An antibody Fv against an actinomycete macro domain-containing protein

An arginine on a helix of the target, a macro domain-containing protein from Actinomycetes, marked the site examined here. It shared that surface with acidic side chains, a phenylalanine and a stretch rich in alanine.

Target sequence: MVVIEVVRGDITEENVDAVVTAANESLLGGGGVDGAVHRAAGPRLAEAGAAIGPCLPGDAMATPAFDLDPPIRHVIHTVGPVWEGGDQGEAEVLASCYRRSVQVAEELGARSMAFPAIATGVYGYPAD

Starting Fv: VH: EVQLVESGGGLVQPGGSLRLSCAASGFTSSSSYVHWVRQAPGKGLEWVAYIRLSNGVTYYADSVKGRFTISADTSKNTAYLQMNSLRAEDTAVYYCARDNLRLGVNNAAYWGQGTLVTVSS VL: DIQMTQSPSSLSASVGDRVTITCRASQSGPGTVAWYQQKPGKAPKLLIYSTDYLASGVPSRFSGSRSGTDFTLTISSLQPEDFATYYCQQIYRGTYTFGQGTKVEIK

Computed backbone of the complex, before any changes:
Amino acid sequence: MVVIEVVRGDITEENVDAVVTAANESLLGGGGVDGAVHRAAGPRLAEAGAAIGPCLPGDAMATPAFDLDPPIRHVIHTVGPVWEGGDQGEAEVLASCYRRSVQVAEELGARSMAFPAIATGVYGYPAD
Amino acid sequence: EVQLVESGGGLVQPGGSLRLSCAASGFTSSSSYVHWVRQAPGKGLEWVAYIRLSNGVTYYADSVKGRFTISADTSKNTAYLQMNSLRAEDTAVYYCARDNLRLGVNNAAYWGQGTLVTVSS
Amino acid sequence: DIQMTQSPSSLSASVGDRVTITCRASQSGPGTVAWYQQKPGKAPKLLIYSTDYLASGVPSRFSGSRSGTDFTLTISSLQPEDFATYYCQQIYRGTYTFGQGTKVEIK
């Protein structure tokens, strides 16, 4: 059974095994949620991203969570589409981001995970 | 249990070709890298090439670029290293290696036993 | 590219000794460092990833650390099974750059 909660809060403060960040292809950090995740995890997150990147749109990759650990053991980096009108396959790429992020969380043995919200806050989906 | 088994090594003349295989079992990740790493007799480890299984992206060490081709058949859970225009300095034990997602995507947590390639007249 | 200069190239030590192996990156920068152990005729075994994370099943006597561009593997109390060759590795863009290795021999 999967439990889904919608919460208002900072994704970096969620008590989950893994957090998903909205990364760019370089995995070196950026603005918004990705910036917040990188600031909270510390500079070692970008070092790990540099080791495994680049990450293509629609894919997901994991690193340790560094200064977020504990309680967050993993950061899952996923790269969404550049939205250009919705008829360039963006929906399929976005769906792939969610699918791959869940697959990665399962392979990590994560029992819980949090996704960033599109609109207003931090949301989480349990793994499985 | 995860396992990697290399095959295809042997004796070959300079200028010859060989194809190495790396059969994998027990892996569950489609987002991992497969690497080839070689070790000349009595020498250290040298990275050769990788392929990222999720998208087929490859990269090669300068010493083998243009001569070696890495590929994968995900339906057979097998990676390959096609080695052409072999030289004496390519003599080595060739290992395949894969990451363990629990340790990070890029760490070579799993290694095969190695297969010996000897390039000699 | 980043080069990894590993020192010493060999050392002799006794069971119970504290052993330190250093790997210097040619520049501070992107990527992570891993450490591997290799025994004769065997494949390398991952010990440390991401500088100081211990791989599964690796005894706690192994540790990793960093100071600037210097990365260090420490074995706090050498055991008979630890006599082997050790390699550091920079990982960047999925590629591996290995140090030349350090052979740890029984005194």
């Amino acid at each position: 059974m999967v439990v889904i909660e919608v919460v208002r809060g900072d994704i970096t403060e969620e008590n989950v095994d893994a957090v998903v960040t909205a990364a760019n292809e370089s995995l070196l950090g950026g603005g918004g949620v990705d910036g917040a995740v990188h600031r909270a995890a510390g500079p070692r997150l970008a070092e790990a991203g540099a080791a495994i990147g680049p990450c293509l749109p629609g894919d997901a990759m994991a690193t340790p969570a560094f200064d977020l650990d504990p309680p967050i053991r993993h950061v899952i980096h996923t790269v969404g589409p550049v939205w250009e009108g919705g008829d360039q396959g963006e929906a399929e790429v976005l769906a792939s981001c969610y699918r791959r992020s869940v697959q990665v969380a399962e392979e990590l043995g994560a029992r819980s995970m949090a996704f960033p919200a599109i609109a207003t806050g931090v949301y989480g989906y349990p793994a499985d | 249990e995860v396992q990697l088994v290399e095959s295809g090594g042997g004796l070959v003349q300079p200028g010859g070709s060989l194809r190495l295989s790396c059969a994998a079992s027990g892996f569950t990740s489609s987002s991992s890298y497969v690497h080839w790493v070689r070790q000349a007799p009595g020498k250290g480890l040298e990275w050769v090439a990788y392929i990222r299984l999720s998208n087929g992206v490859t990269y090669y060490a300068d010493s083998v670029k243009g001569r070696f081709t890495i590929s994968a058949d995900t339906s057979k859970n097998t990676a390959y290293l096609q080695m052409n225009s072999l030289r004496a300095e390519d003599t080595a034990v060739y290992y395949c290696a894969r990451d363990n997602l629990r340790l990070g995507v890029n760490n070579a947590a799993y290694w095969g036993q190695g297969t010996l390639v000897t390039v000699s007249s | 590219d980043i080069q990894m200069t590993q020192s010493p190239s060999s050392l002799s030590a006794s069971v119970g000794d504290r052993v330190t192996i250093t790997c210097r990156a040619s520049q501070s920068g992107p990527g992570t460092v891993a450490w591997y152990q290799q025994k004769p005729g065997k494949a390398p075994k991952l010990l440390i990833y991401s500088t100081d994370y211990l791989a599964s099943g690796v005894p706690s006597r192994f540790s990793g650390s960093r100071s600037g561009t210097d990365f260090t593997l420490t074995i706090s109390s050498l055991q008979p099974e630890d006599f082997a060759t050790y390699y550091c590795q920079q990982i960047y863009r999925g590629t591996y750059t290995f140090g030349q290795g350090t052979k740890v021999e029984i005194k």

Residues are numbered sequentially along each chain, not by an antibody convention. All structures and outcomes were computed, and none was confirmed by experiment.

In the starting model, light-chain D52 formed a salt bridge with that arginine, target R44. Light-chain R66 paired likewise with target E47, and heavy-chain R52 with target D59, while CDR-L3 lay along target A50 and A51. Each trial mutated the template, meaning the best design up to that point.

Trial 1. Light-chain Y53G removed a CDR-L2 ring that rested on target R44, P64 and F66, and light-chain G94A added a methyl group where the CDR-L3 backbone hydrogen-bonded to that of target A51. The pair seemed to hurt predicted binding and was dropped. No reliable complex emerged, so lost packing and a strained loop remained only possible explanations.

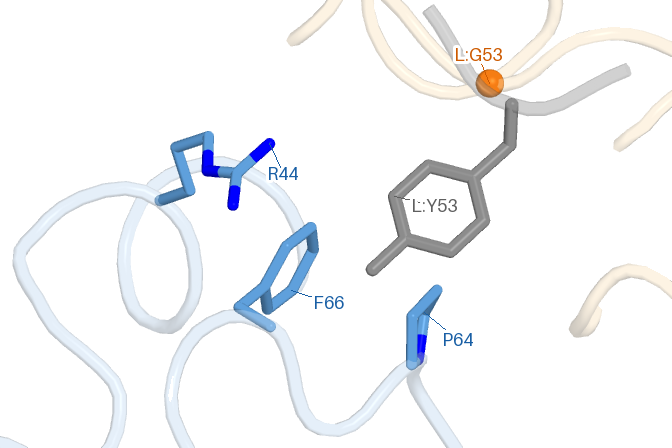
Light-chain Y53G beside target R44, P64 and F66, with the old side chain gray, the new residue orange and the target residues blue. These views use one predicted model apiece and draw its polar contacts as dashes; some don't hold up in repeat predictions, and the text doesn't count them.

Trial 2. Heavy-chain S30G altered a CDR-H1 serine that grazed target R100, Q103 and E107, while light-chain D52K reversed the CDR-L2 charge paired with target R44. The calculation suggested far poorer binding, and the template stood. The variant could not be placed with confidence. Repulsion between lysine and arginine was a plausible cause, although the glycine may also have contributed.

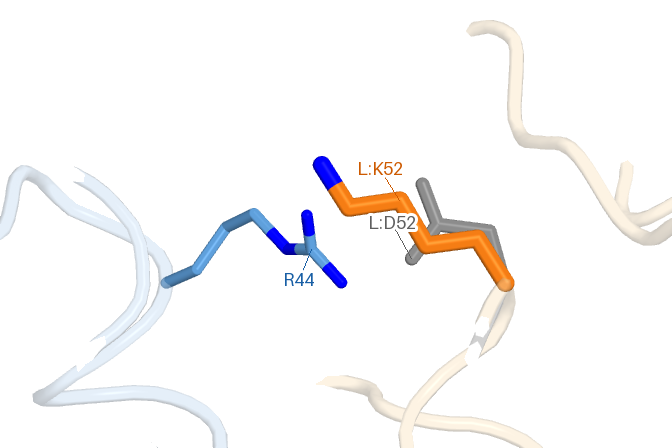
Light-chain D52K near target R44, with the variant laid onto the template's pose.

Trial 3. Heavy-chain Y33F and light-chain Y53F each removed a hydroxyl. The first tyrosine, in CDR-H1, hydrogen-bonded to the backbone of target I52, and the second lay against target R44, P64 and F66. The variant was predicted to bind about as well and was not kept. Heavy-chain F33 packed against target I52, light-chain F53 retained target R44 and F66, and heavy-chain S30 gained a hydrogen bond to target E107. The rings apparently mattered more than their hydroxyls.

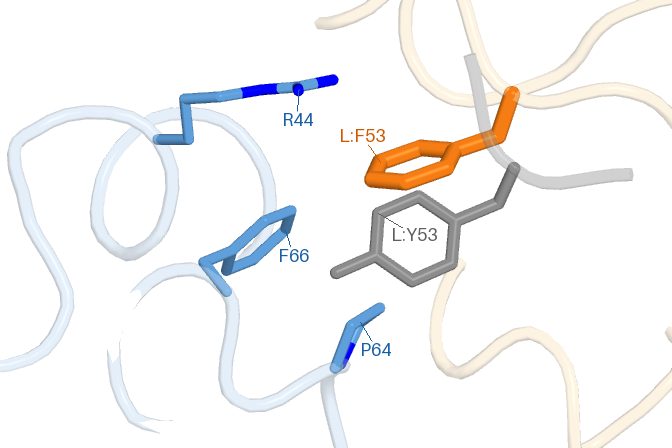
Light-chain Y53F with target R44, P64 and F66.

Trial 4. Heavy-chain N55D charged a CDR-H2 position that brushed target L56, and light-chain G94S replaced the glycine bonded to target A51. Together they greatly weakened predicted binding and were discarded. With no dependable pose, the cause stayed open: an acid may have been unwelcome in the loop facing target D59, or CDR-L3 may have needed its glycine.

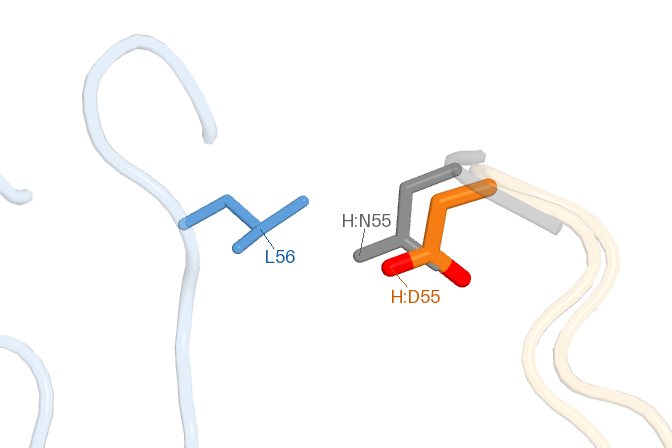
Heavy-chain N55D with target L56.

Trial 5. Heavy-chain R52W replaced the CDR-H2 arginine that paired with target D59 and leaned on target M61. Heavy-chain G104V enlarged a CDR-H3 residue in slight contact with target A62. These mutations seemed to hurt modelled binding severely, and neither was retained. No convincing arrangement was found. Tryptophan could not supply the salt bridge, and either new side chain might have crowded the interface.

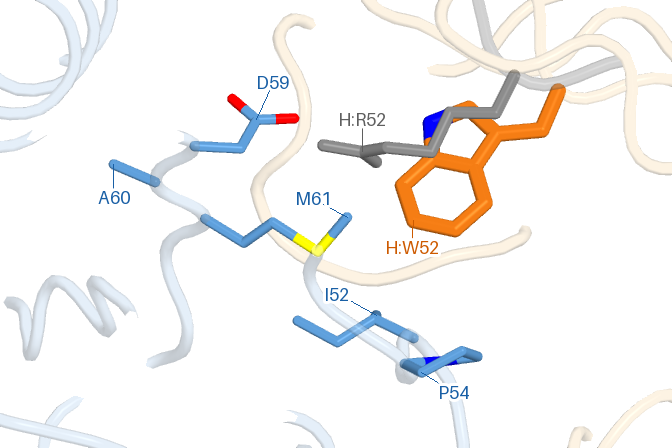
Heavy-chain R52W among target I52, P54, D59 and M61.

Trial 6. Heavy-chain S29R replaced a CDR-H1 serine hydrogen-bonded to target E107, and light-chain R93M changed a CDR-L3 residue joined backbone to backbone with target A50 and A51. The prediction pointed to poorer binding, leaving the template unchanged. The pose was too uncertain to explain this, though arginine may have been too long for the serine's place despite its complementary charge.

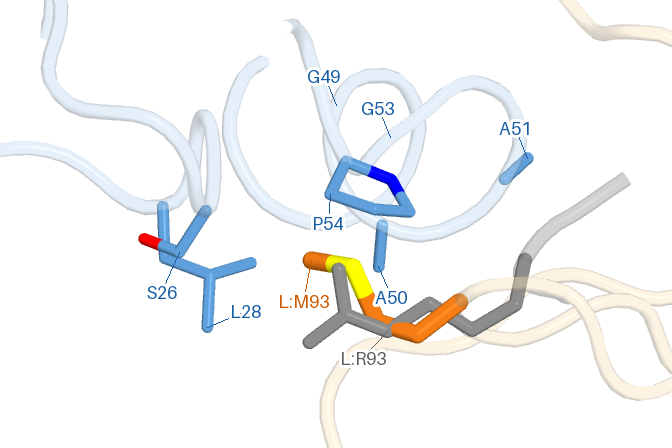
Light-chain R93M with target S26, G49, A50, A51 and their neighbours.

Trial 7. Light-chain S50A altered a CDR-L2 serine that touched target F66 and bonded through its backbone to target R44. Light-chain R93W replaced the arginine alongside target A50 and A51. Binding was expected to stay about the same, and the template was kept. Light-chain A50 lost the hydrogen bond, whereas light-chain W93 spread over target S26, A50, G53 and P54, keeping the backbone bond to target A50 but not A51. Gains and losses may have cancelled.

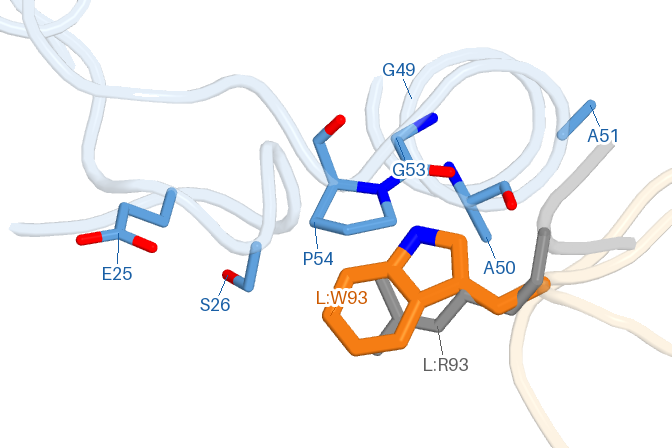
Light-chain R93W with target S26, A50, G53, P54 and nearby residues.

Trial 8. Heavy-chain S30G removed the side chain skimming target R100, Q103 and E107, while light-chain G94V put a branched residue at the backbone link to target A51. The mutations sharply weakened computed binding and were set aside, with no trustworthy pose obtained. Every replacement of light-chain G94 had accompanied a predicted loss, suggesting a need for glycine's small size or backbone freedom, although none was tested alone.

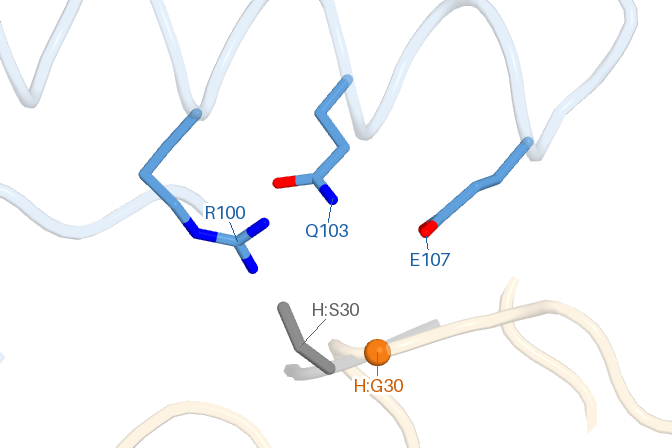
Heavy-chain S30G with target R100, Q103 and E107.

Trial 9. Light-chain G31P replaced a CDR-L1 glycine lightly touching target E47, A50 and A51, and light-chain T51L changed a CDR-L2 residue with no consistent target contact. The combination appeared to hurt predicted binding and was not adopted. The complex could not be modelled reliably, but proline's constrained backbone or leucine's bulk could have distorted these loops.

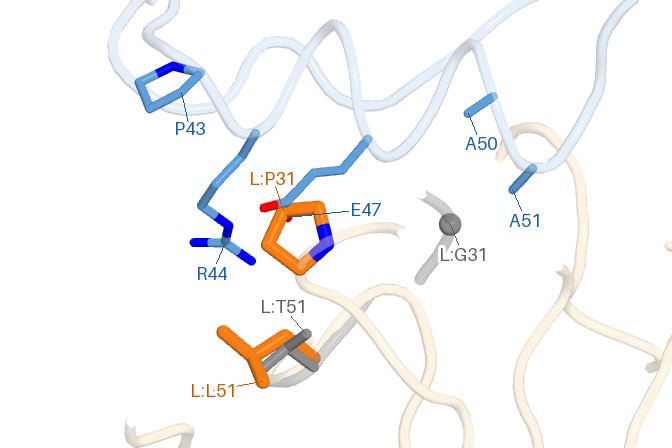
Light-chain G31P and T51L near target R44, E47, A50 and A51, with the variant laid onto the template's pose.

Trial 10. Heavy-chain T28R and light-chain G29K added positive charge to CDR-H1 and CDR-L1. The threonine had only grazed target E107, and the glycine had no regular partner. The calculation suggested essentially unchanged binding, so the template remained. The arginine still only grazed target E107 and the lysine found no partner, which probably explained the small effect of these peripheral charges.

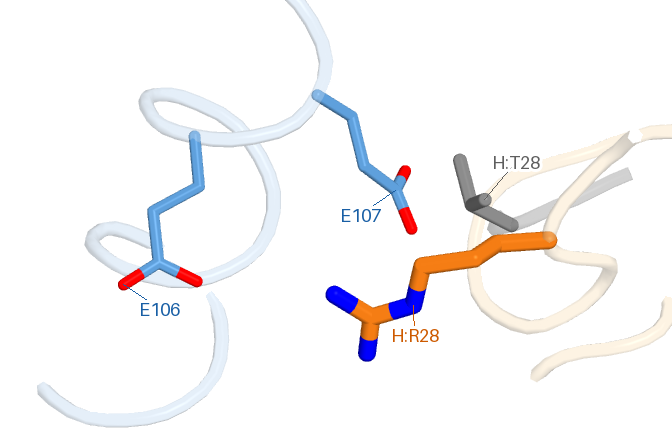
Heavy-chain T28R with target E106 and E107.

Trial 11. Heavy-chain V105N made polar a CDR-H3 residue resting on target I52, and light-chain T32V made nonpolar a CDR-L1 residue against target E47 and A48. The variant was predicted to bind much as before and was not carried forward. The asparagine hydrogen-bonded to the backbone of target A62, and the valine also reached target A51. Losses, including the old valine's packing and the bond from light-chain S50 to target R44, may have offset these gains.

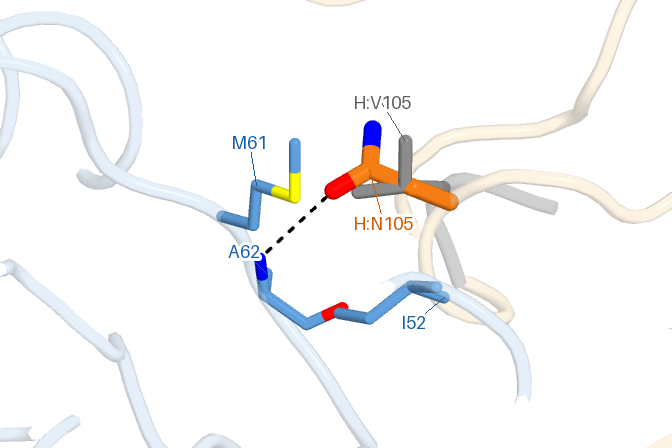
Heavy-chain V105N with target I52, M61 and A62.

Trial 12. Heavy-chain S54Y replaced a CDR-H2 serine hydrogen-bonded to target D59, and light-chain P30Y replaced a CDR-L1 proline lying on target A50. The mutations strengthened predicted binding, and the variant became the template. Heavy-chain Y54 packed against target D59 and R100, whereas light-chain Y30 held no lasting contact. A broad ring in place of a small polar contact was the likelier source of the gain, but the mutations were not separated.

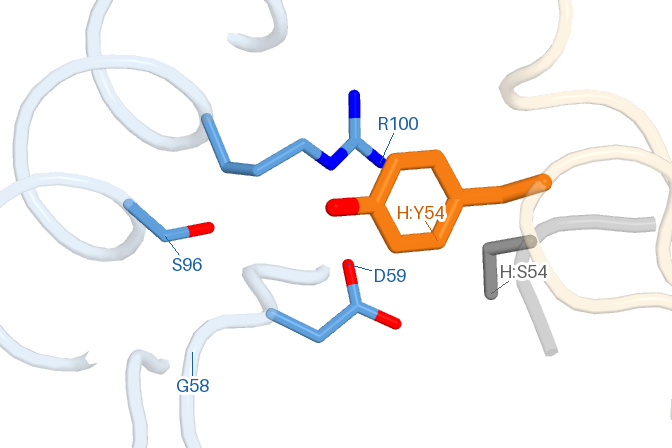
Heavy-chain S54Y with target G58, D59, S96 and R100.

Trial 13. Heavy-chain Y54D exchanged the ring on target D59 and R100 for an acid, and light-chain D52Q neutralized the partner of target R44. The pair seemed to hurt computed binding greatly and was rejected. Heavy-chain D54 sat close to the like charge of target D59, which lost its salt bridge with heavy-chain R52. Heavy-chain S29 and S31 lost their bonds to target E107, and light-chain Q52 held target R44 by hydrogen bonding alone. Poorer charge pairing on both chains was probably responsible.

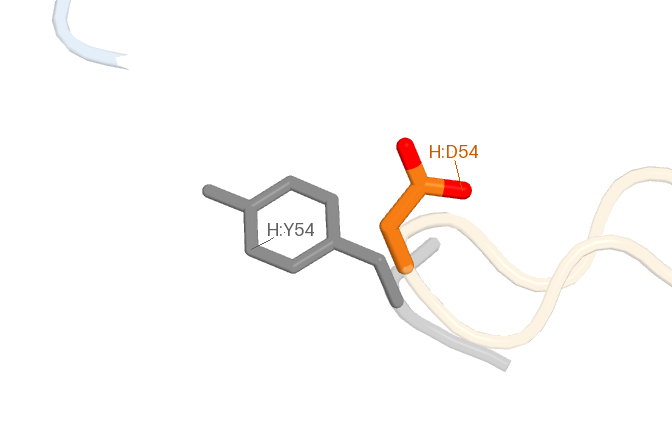
Heavy-chain Y54D, with the template laid onto the new pose and no target residue near enough to draw.

Trial 14. Heavy-chain S30I enlarged the CDR-H1 serine that now only brushed target Q103, and light-chain Y96R changed a CDR-L3 residue without a stable target contact. The prediction indicated better binding, and both mutations entered the template. The isoleucine packed against target Q103, while the arginine just reached target A51. Light-chain R93 gained a hydrogen bond to the backbone of target G49, and heavy-chain Y33 lost its bond to target I52. Added packing, an adjusted CDR-L3 or both could have produced the gain.

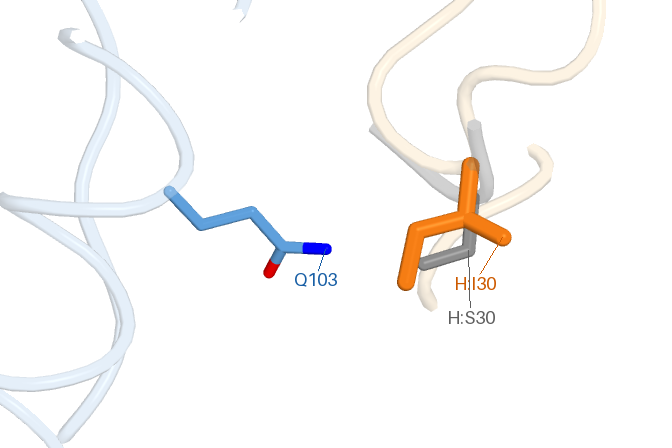
Heavy-chain S30I with target Q103.

The best design overall carried heavy-chain S30I and S54Y with light-chain P30Y and Y96R. It was predicted to bind far better than the starting Fv, and its interface was modelled with moderate confidence.

Final Fv: VH: EVQLVESGGGLVQPGGSLRLSCAASGFTSISSYVHWVRQAPGKGLEWVAYIRLYNGVTYYADSVKGRFTISADTSKNTAYLQMNSLRAEDTAVYYCARDNLRLGVNNAAYWGQGTLVTVSS VL: DIQMTQSPSSLSASVGDRVTITCRASQSGYGTVAWYQQKPGKAPKLLIYSTDYLASGVPSRFSGSRSGTDFTLTISSLQPEDFATYYCQQIYRGTRTFGQGTKVEIK

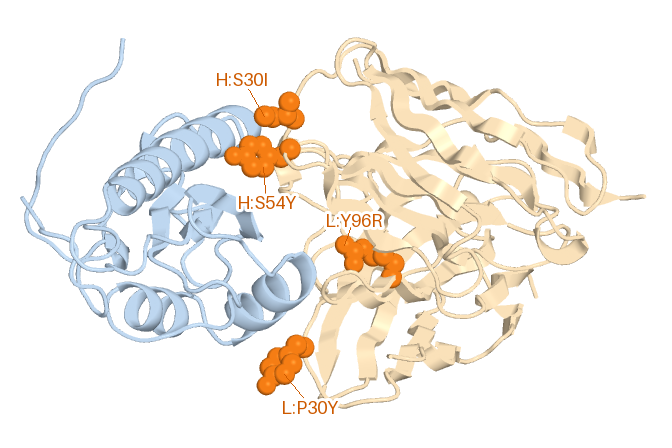
The final complex, with the target pale blue, the binder pale orange and the side chains that differ from the start as orange spheres.

Against this target, the predictions favored complementary charges: light-chain D52 opposite target R44, heavy-chain R52 opposite target D59 and, though it was never varied, light-chain R66 opposite target E47. They also favored an aromatic ring at light-chain position 53 against target F66, another at heavy-chain position 54 against target D59 and R100, and a branched nonpolar residue at heavy-chain position 30 against target Q103. Small polar side chains at heavy-chain positions 29 and 31 served target E107, while the CDR-L3 backbone followed the alanine-rich stretch.

The changes to avoid were those that accompanied predicted losses: breaking the salt bridges, placing like charges near target R44 or D59, cutting contact residues down to glycine, and replacing light-chain G31, light-chain G94 or heavy-chain G104. Because every trial combined two mutations, each preference for a single position remained an inference.